The surface we are looking at belongs to a nitrite reductase/ring-hydroxylating ferredoxin subunit from Actinomycetes. The binder, an 88-residue minibinder, covers a stretch of strands and the loops beside them, where aliphatic and aromatic side chains lie among charged ones. Every structure here is computed, and so is every verdict on binding; nothing has been measured.

Here is the target: MSARIDLGAVEEFEEGVLQVRQVSSRQIGVARWQGKFYALRNICPHQSAPLCAGRLLSGVREGDEVGTIESDDGAPVVTCPWHGWEFHLDSGESLWDPRYRVRAYAVAVENGRVMLEMRR

And here is the starting binder: GLNISFEYRPNNPPSPEDLAEVIVDQIKDRVKREYRKIEDPEKRDDYLRLLMRRIYADIRKQSSYSVEYINDLMFPIKMRIRDELANQ

Predicted starting complex, target first:
Amino acid sequence: MSARIDLGAVEEFEEGVLQVRQVSSRQIGVARWQGKFYALRNICPHQSAPLCAGRLLSGVREGDEVGTIESDDGAPVVTCPWHGWEFHLDSGESLWDPRYRVRAYAVAVENGRVMLEMRR
Amino acid sequence: GLNISFEYRPNNPPSPEDLAEVIVDQIKDRVKREYRKIEDPEKRDDYLRLLMRRIYADIRKQSSYSVEYINDLMFPIKMRIRDELANQ
């Protein structure tokens, strides 16, 4: 059974801004990106860097045409401030190294409130 | 891909600086050509983000060096690439 934690009103979260919330003994980074909410633990799995001090950016990948690069606003990432590693906001998976993952949490909006689901 | 090649020396790894030189020497001409075609600074940043990720992946695929060592290696690689791009 998961705990549900009220992180604040939707209006408190600015688009494209990563904000940290203290939840029990953990720091959780909360991002609003293209109207959707995401939550990640504020610890880079590599060397425990404060992940949420990094940049919130669109994902990048090689395009369908050879030699092209595509930016994907639907696949946002956070960059680690120490080494530039990138992690998917939705899953927490590292784009650089699949052996590493940041803990990601489910987030829902209920009655104008951003609700974090945390498994116990 | 990038087609980076280097001697894997698990028991006596080279210094990050020495290996970075070997790696960058192999790709610098291609990187300069591709980077030069990009005029938008934001897209140039996108290019470098993707390039660093690809270099990391190639090194990891060809070696069992620790993530700590590879990250230490990525810094001089990044600096050498910046130097090469400044010498256009």

Mutations are always in the binder, and each design is made from, and compared with, the best so far, which I call the incumbent.

We begin with Tyr47 to Val, in the binder's second helix, where the tyrosine rests against the target's Ile69. Swapping in valine is predicted to leave us a stronger binder, and this becomes the incumbent. Valine keeps the Ile69 contact, while the binder's Glu34 and Tyr35 now reach the target's Val66 and Gly67. The smaller side chain probably lets the first helix settle closer.

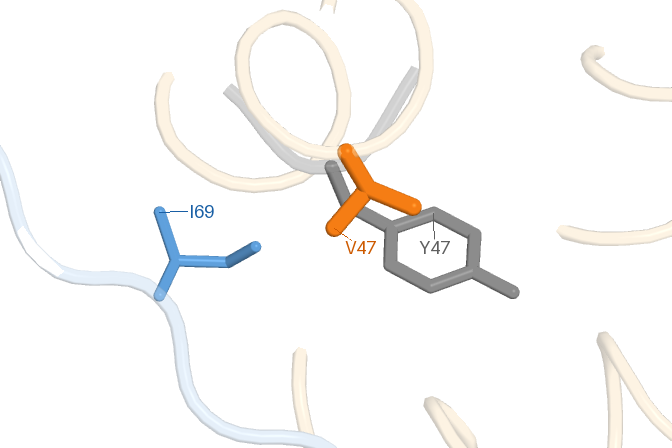
Tyr47 to Val beside the target's Ile69, with the old side chain gray, the new one orange and target residues blue. Throughout, dashed lines are the polar contacts of just the one model drawn; the text goes by what most predictions agree on, which may be fewer bonds.

The next design pairs Arg53 to Lys with Tyr56 to Lys, both in the second helix. The arginine hydrogen-bonds to the backbone of the target's Val60 and lies on Leu95 and Trp96; the tyrosine touches Trp85, Trp96 and Asp97, hydrogen-bonding to the aspartate. With both lysines in place, predicted binding is far worse. No reliable pose emerges. Lysine seems a poor match for these tryptophans, though we cannot divide the blame here.

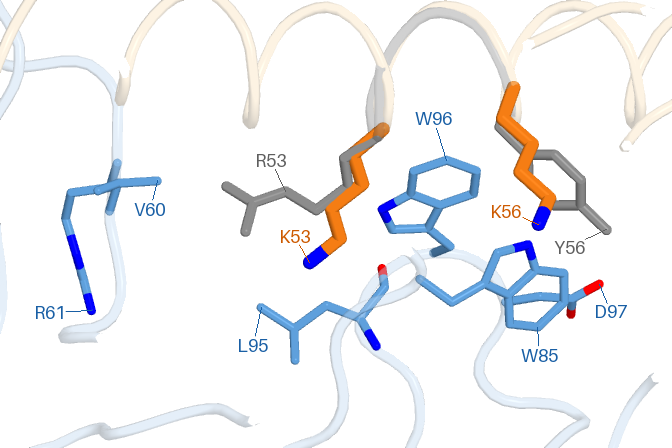
Arg53 to Lys and Tyr56 to Lys, laid onto the earlier pose near the target's Val60, Trp85, Leu95, Trp96 and Asp97.

Now take Asp46 to Val, in the second helix, with Met74 to Phe, in the third. The aspartate contacts the target's Val60, and the methionine its Trp96. The pair is predicted to be a large setback. The binder docks differently, with Val46 making no lasting contact and Phe74 lying on the target's Gly67. Either mutation could have upset the original fit.

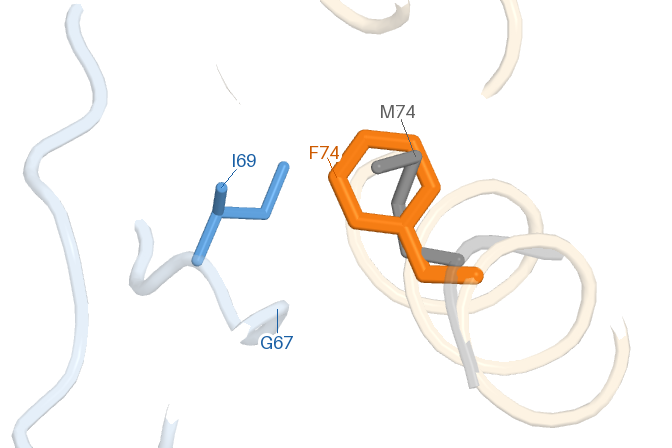
Met74 to Phe near the target's Gly67 and Ile69, with the old binder laid onto the new pose.

Leu50 to Asp changes a second-helix residue that nestles against the target's Arg61, Glu62 and Ile69. The computed call is much weaker binding than the incumbent's. The complex has no dependable pose, presumably because a carboxylate now sits beside a greasy isoleucine and an acidic glutamate.

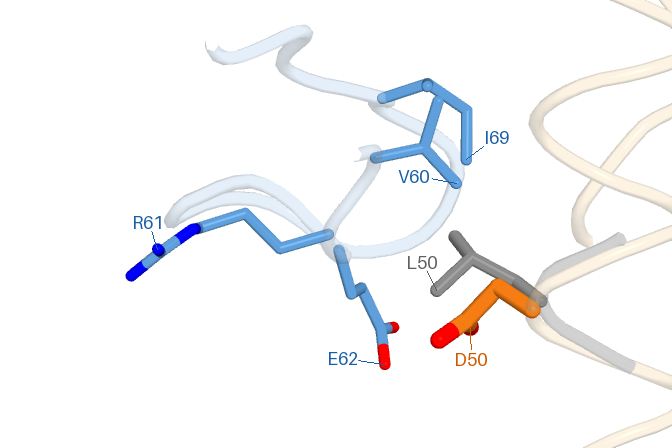
Leu50 to Asp, laid onto the earlier pose among the target's Val60, Arg61, Glu62 and Ile69.

Next come Glu34 to Lys and Arg53 to Ile. The glutamate, in the first helix, touches the target's Val66 and sits near the like charge of Glu62; the arginine still has its Val60 backbone bond and its contacts with Leu95 and Trp96. Swapping in both should, by prediction, strengthen binding, and we have a new incumbent. Lys34 forms a salt bridge with Glu62, and Ile53 gives up the hydrogen bond but stays on Leu95 and Trp96. The binder's Ile38, Lys43 and Asp46 gather on the target's Ile69, while its Asp45 loses a salt bridge to the target's Arg55. Charge reversal and hydrophobic fit are both plausible causes, and neither is isolated.

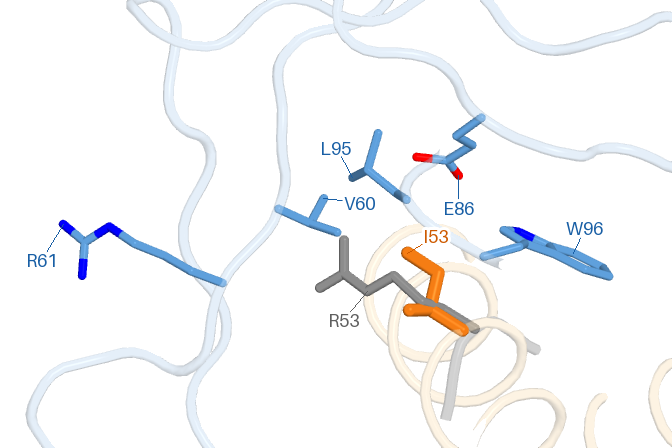
Arg53 to Ile, with the target's Val60, Arg61, Glu86, Leu95 and Trp96.

Consider Arg49 to Lys. This second-helix arginine lies across the target's Leu57 and Val60, hydrogen-bonds to the backbone of Ser58 and pairs with Glu86. With lysine there, the binder is expected to bind far worse. No trustworthy pose remains, although the charge is unchanged. I infer that the site needs arginine's flat guanidinium group, which can serve a backbone carbonyl and a carboxylate together.

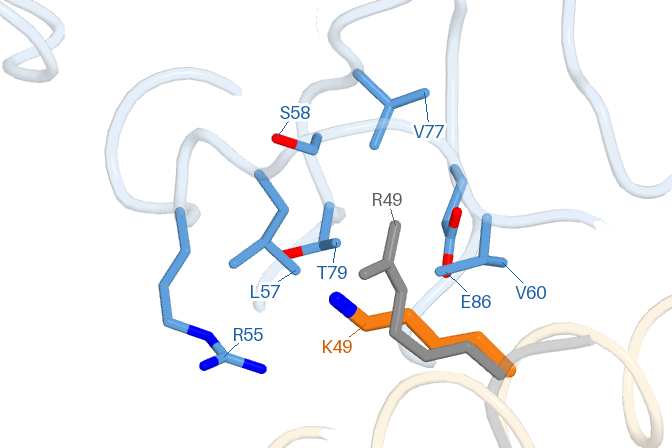
Arg49 to Lys, laid onto the earlier pose near the target's Leu57, Ser58, Val60 and Glu86.

Over in the third helix, we try Asn71 to Asp. The asparagine hydrogen-bonds to the target's His46 and Trp85 and touches His83. This is likely an improvement in predicted binding, and it is carried forward. Aspartate keeps His46 and His83 and trades the Trp85 bond for one to the target's Gln47, while the binder's Arg60 loses its salt bridge to Asp97. A carboxylate may simply be the better acceptor among these histidine and amide donors.

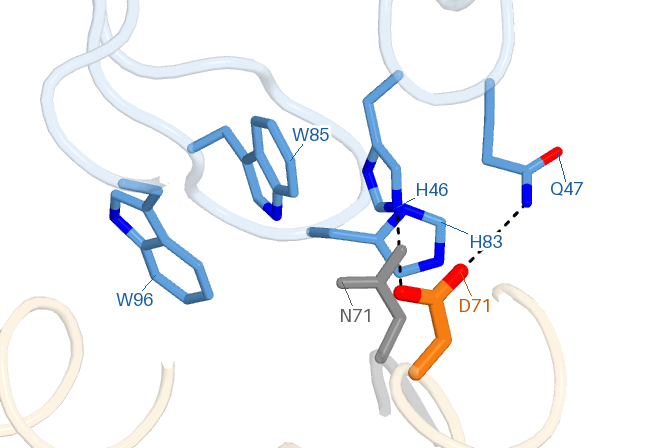
Asn71 to Asp, with the target's His46, Gln47, His83, Trp85 and Trp96.

Tyr56 to Asn replaces the ring that spans the target's Trp85, Trp96 and Asp97 and bonds to the aspartate. Relative to the incumbent, modelled binding is greatly weakened. Asparagine reaches only Trp96, and the binder's Ile53 slips off that tryptophan. A short amide apparently cannot supply the tyrosine's broad face or its reach.

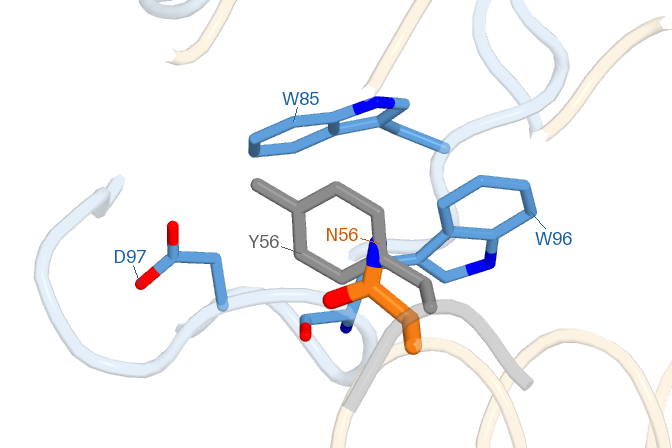
Tyr56 to Asn beside the target's Trp85, Trp96 and Asp97.

Then we have Arg49 to Gln with Leu50 to Thr. The arginine ties together the target's Leu57, Ser58, Val60 and Glu86, and the leucine now rests on Glu62 and Ile69. Swapping in this pair leaves a far weaker binder in the prediction. It finds no convincing pose. Glutamine cannot make the salt bridge and threonine offers less hydrophobic surface, so either could be responsible.

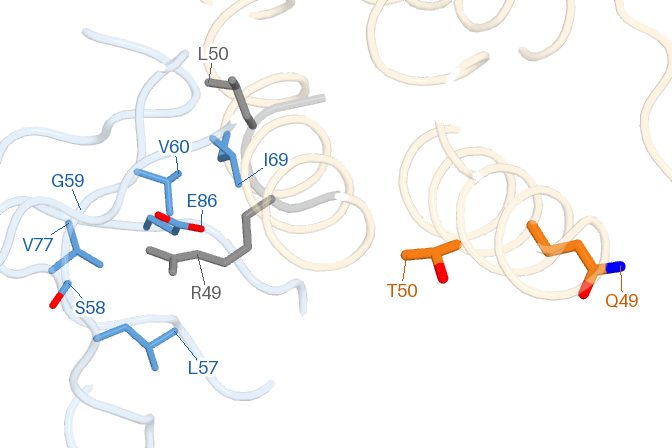
Arg49 to Gln and Leu50 to Thr, laid onto the earlier pose near the target's Leu57, Ser58, Val60, Ile69 and Glu86.

Another design combines Lys34 to Phe with Leu50 to Asn. Both old residues meet the target's Glu62, the lysine through a salt bridge, and the leucine also covers Ile69. With these in place, computed binding is much worse. Phe34 touches the target's Val66 and Asn50 keeps only Ile69, from which the binder's Ile38, Lys43 and Asp46 withdraw. The lost charge pair and the more polar position 50 may both contribute.

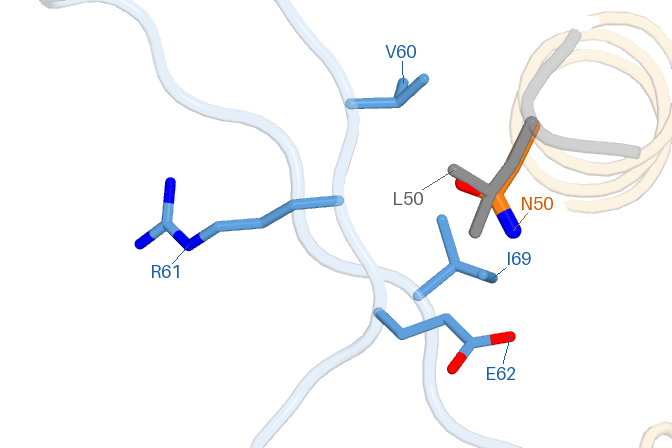
Leu50 to Asn among the target's Val60, Arg61, Glu62 and Ile69.

Here is Tyr56 to Lys by itself, again replacing the ring on the target's Trp85, Trp96 and Asp97. The prediction is a large setback. There is no credible pose, even though lysine could in principle pair with Asp97. Together with the asparagine result, this suggests that the aromatic ring matters beyond any polar bond it carries.

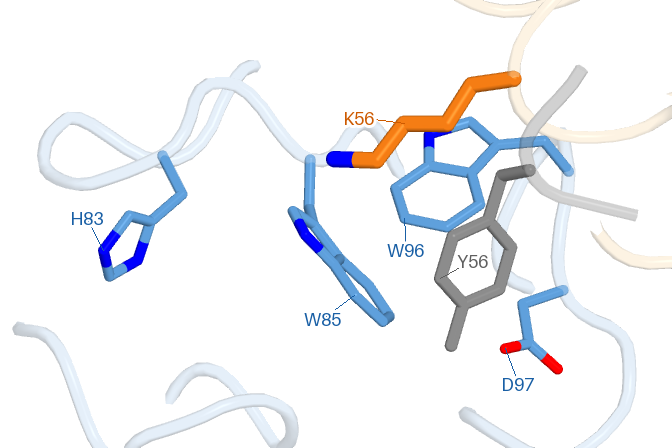
Tyr56 to Lys, with the target's His83, Trp85, Trp96 and Asp97.

We move to the first helix for Tyr35 to Glu. This tyrosine hydrogen-bonds to the target's Glu62 and lies on its Gly67. The predicted binding call is weaker than the incumbent's. Glutamate makes no persistent contact, the binder's Lys34 loses Glu62, and its Ile38 and Lys43 leave Ile69. The tyrosine seems to hold this whole edge down.

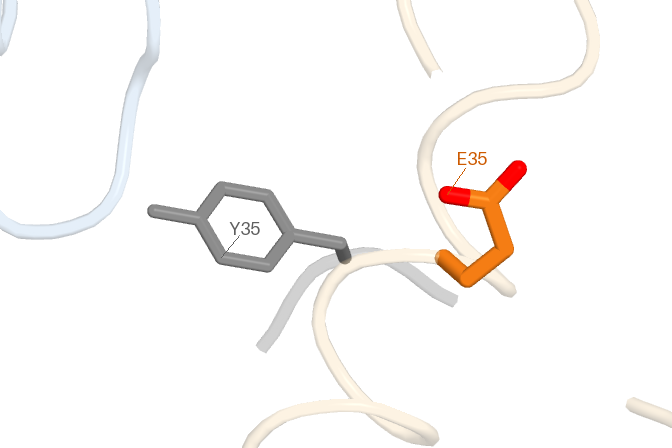
Tyr35 to Glu, with the old binder laid onto the new pose and no target residue close enough to draw.

Tyr35 to Leu puts a hydrophobic side chain in place of that same partner of the target's Glu62 and Gly67. Swapping in leucine is expected to leave a far weaker binder. It too fails to engage the target, and the same neighboring contacts disappear. Since a neutral residue fares even worse than glutamate, charge repulsion cannot be the whole story; both probably miss the tyrosine's long ring and hydroxyl.

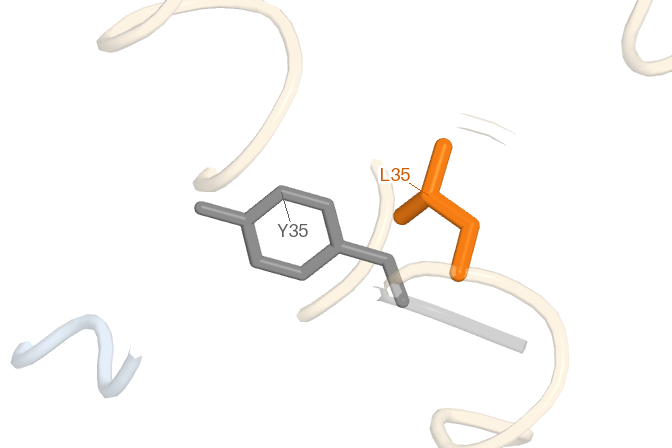
Tyr35 to Leu, with the old binder laid onto the new pose and no target residue within drawing range.

Now Lys37 to Ser comes with Arg49 to Val. The lysine sits in a loop without a regular target partner, while the arginine engages the target's Leu57, Ser58, Val60 and Glu86. With both mutations, predicted binding is far worse. No pose can be trusted. Losing the arginine is the likelier cause, given the lysine result at position 49, but the serine is never tested alone.

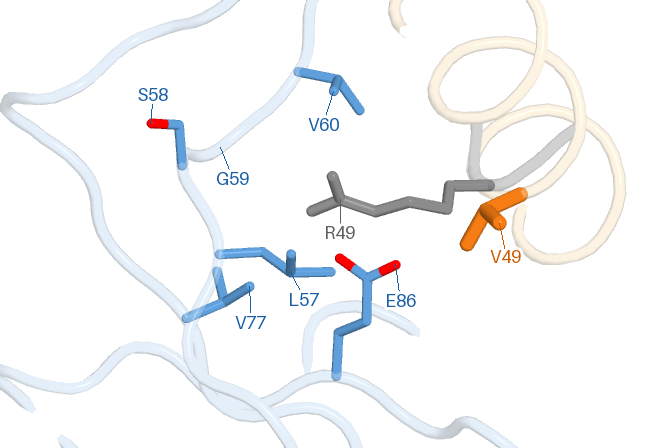
Arg49 to Val, laid onto the earlier pose near the target's Leu57, Ser58, Val60 and Glu86.

Take Leu50 to His together with Val67 to Ser. The leucine contacts the target's Glu62 and Ile69, and the valine, in the third helix, its Gln47. This is likely a setback for computed binding. His50 keeps only Ile69, Ser67 just grazes the target's Gln47 and Tyr100, and the binder's Ile38 and Lys43 come off Ile69. That fits a preference for leucine at 50, though the serine may share the cost.

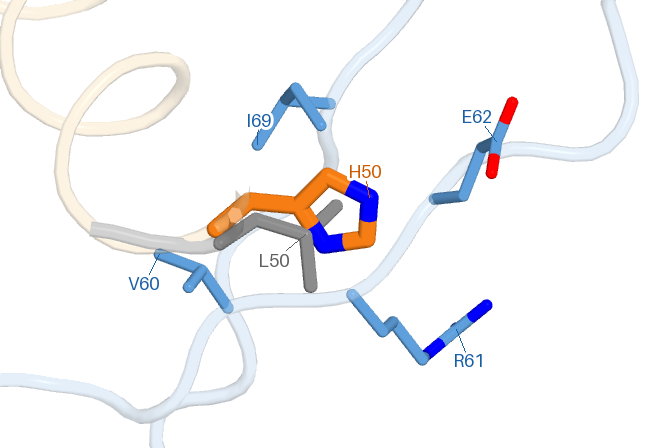
Leu50 to His, with the target's Val60, Arg61, Glu62 and Ile69.

The following design has Arg54 to Tyr and Met74 to Phe. The arginine, in the second helix, forms a salt bridge with the target's Glu62, and the methionine lies on Trp96. Modelled binding comes out weakened relative to the incumbent. Phe74 stays on Trp96, and Tyr54 hydrogen-bonds to Glu62, while the binder's Tyr35 loses its own bond there. Giving up the charge pair could explain this, but the phenylalanine is not cleared.

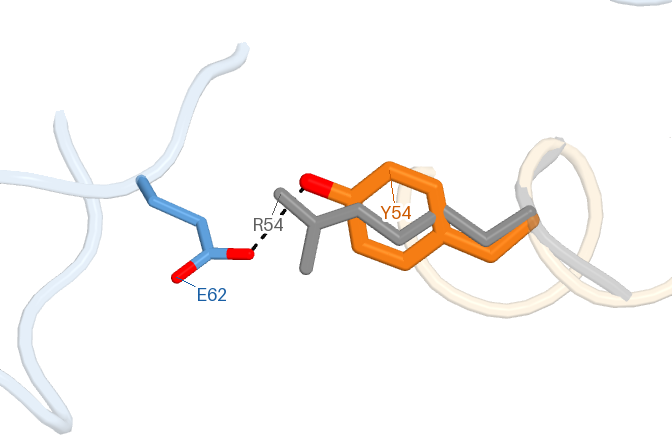
Arg54 to Tyr beside the target's Glu62.

Ile38 to Leu alters a loop residue that touches the target's Ile69. Swapping in leucine is predicted to leave a roughly equal binder, so the incumbent stays. Leucine only brushes the target's Gly67 and Ile69, which suggests that close packing by this residue adds little.

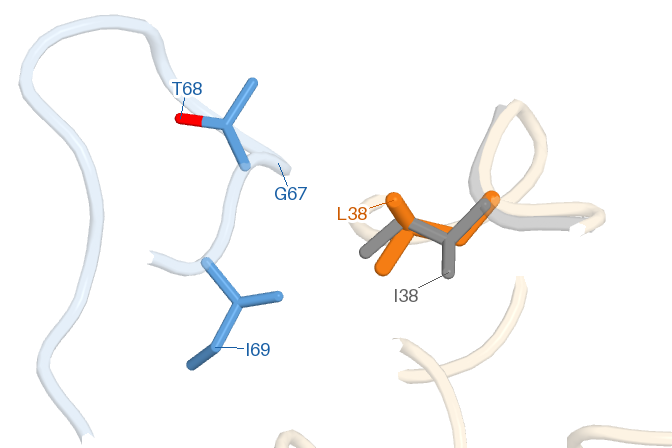
Ile38 to Leu near the target's Gly67, Thr68 and Ile69.

Val67 to Leu enlarges the third-helix residue resting on the target's Gln47. With leucine in place, expected binding is about the same, and we keep the valine. The new side chain lies on the target's His46 instead, apparently exchanging one modest contact for another.

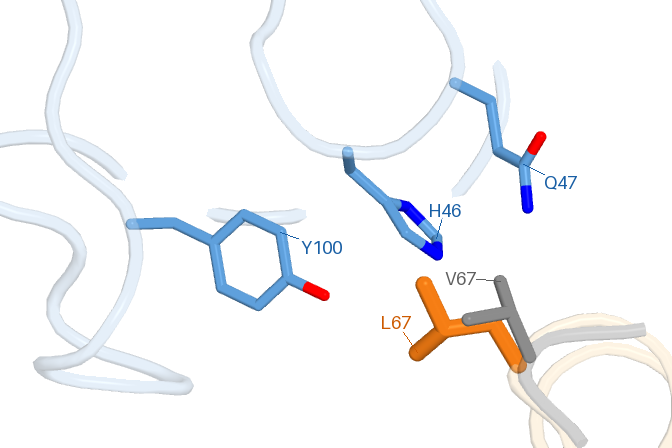
Val67 to Leu near the target's His46, Gln47 and Tyr100.

Val47 to Tyr restores the starting residue where valine sits against the target's Ile69. It is predicted to be a large setback. Tyrosine still touches Ile69, but the binder's Lys34 and Tyr35 lose Glu62, and Tyr35 also leaves the target's Gly67. This mirrors our first design: the bulky ring probably props the first helix away.

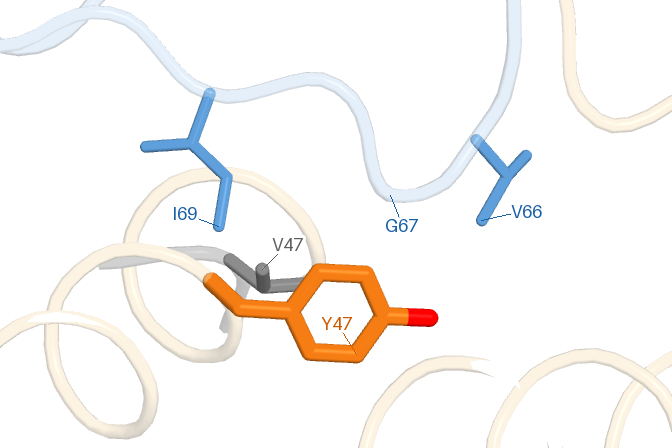
Val47 to Tyr, with the target's Val66, Gly67 and Ile69.

So the best design overall carries Glu34 to Lys, Tyr47 to Val, Arg53 to Ile and Asn71 to Asp. It is predicted to bind far better than the starting binder, with a confidently modelled interface.

Its sequence is: GLNISFEYRPNNPPSPEDLAEVIVDQIKDRVKRKYRKIEDPEKRDDVLRLLMIRIYADIRKQSSYSVEYIDDLMFPIKMRIRDELANQ

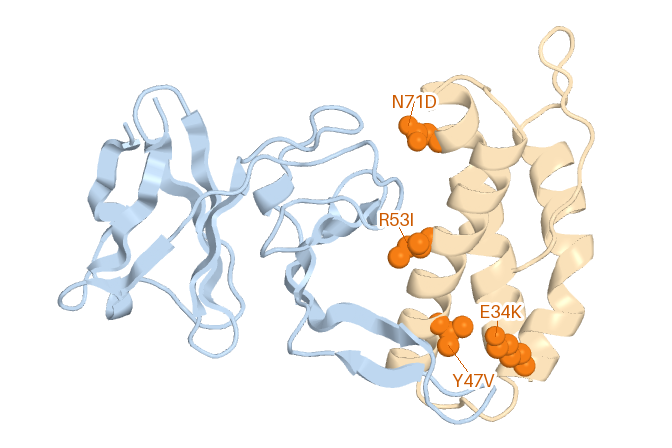
The final complex, with the target pale blue, the binder pale orange and the side chains that differ from the start as orange spheres.

What does this target want, then? At the center, the predictions favor arginine at binder position 49, for the target's Ser58 backbone and Glu86, leucine at 50 over its Ile69, and tyrosine at 56 across its Trp85, Trp96 and Asp97. They favor a small hydrophobic residue at 47, which seems to let the binder's Tyr35 reach the target's Glu62 and Gly67, and an aspartate at 71 for the target's His46 and Gln47. Positive charges at binder positions 34 and 54 appear to suit Glu62, and Ile53 and Met74 to suit Trp96, though those mutations only ever came in pairs. Binder positions 38 and 67 tolerate leucine. What the predictions advise against is replacing Arg49, even with lysine, putting a polar or acidic residue at 50, removing the tyrosine at 35 or 56, and crowding position 47 with a bulky ring.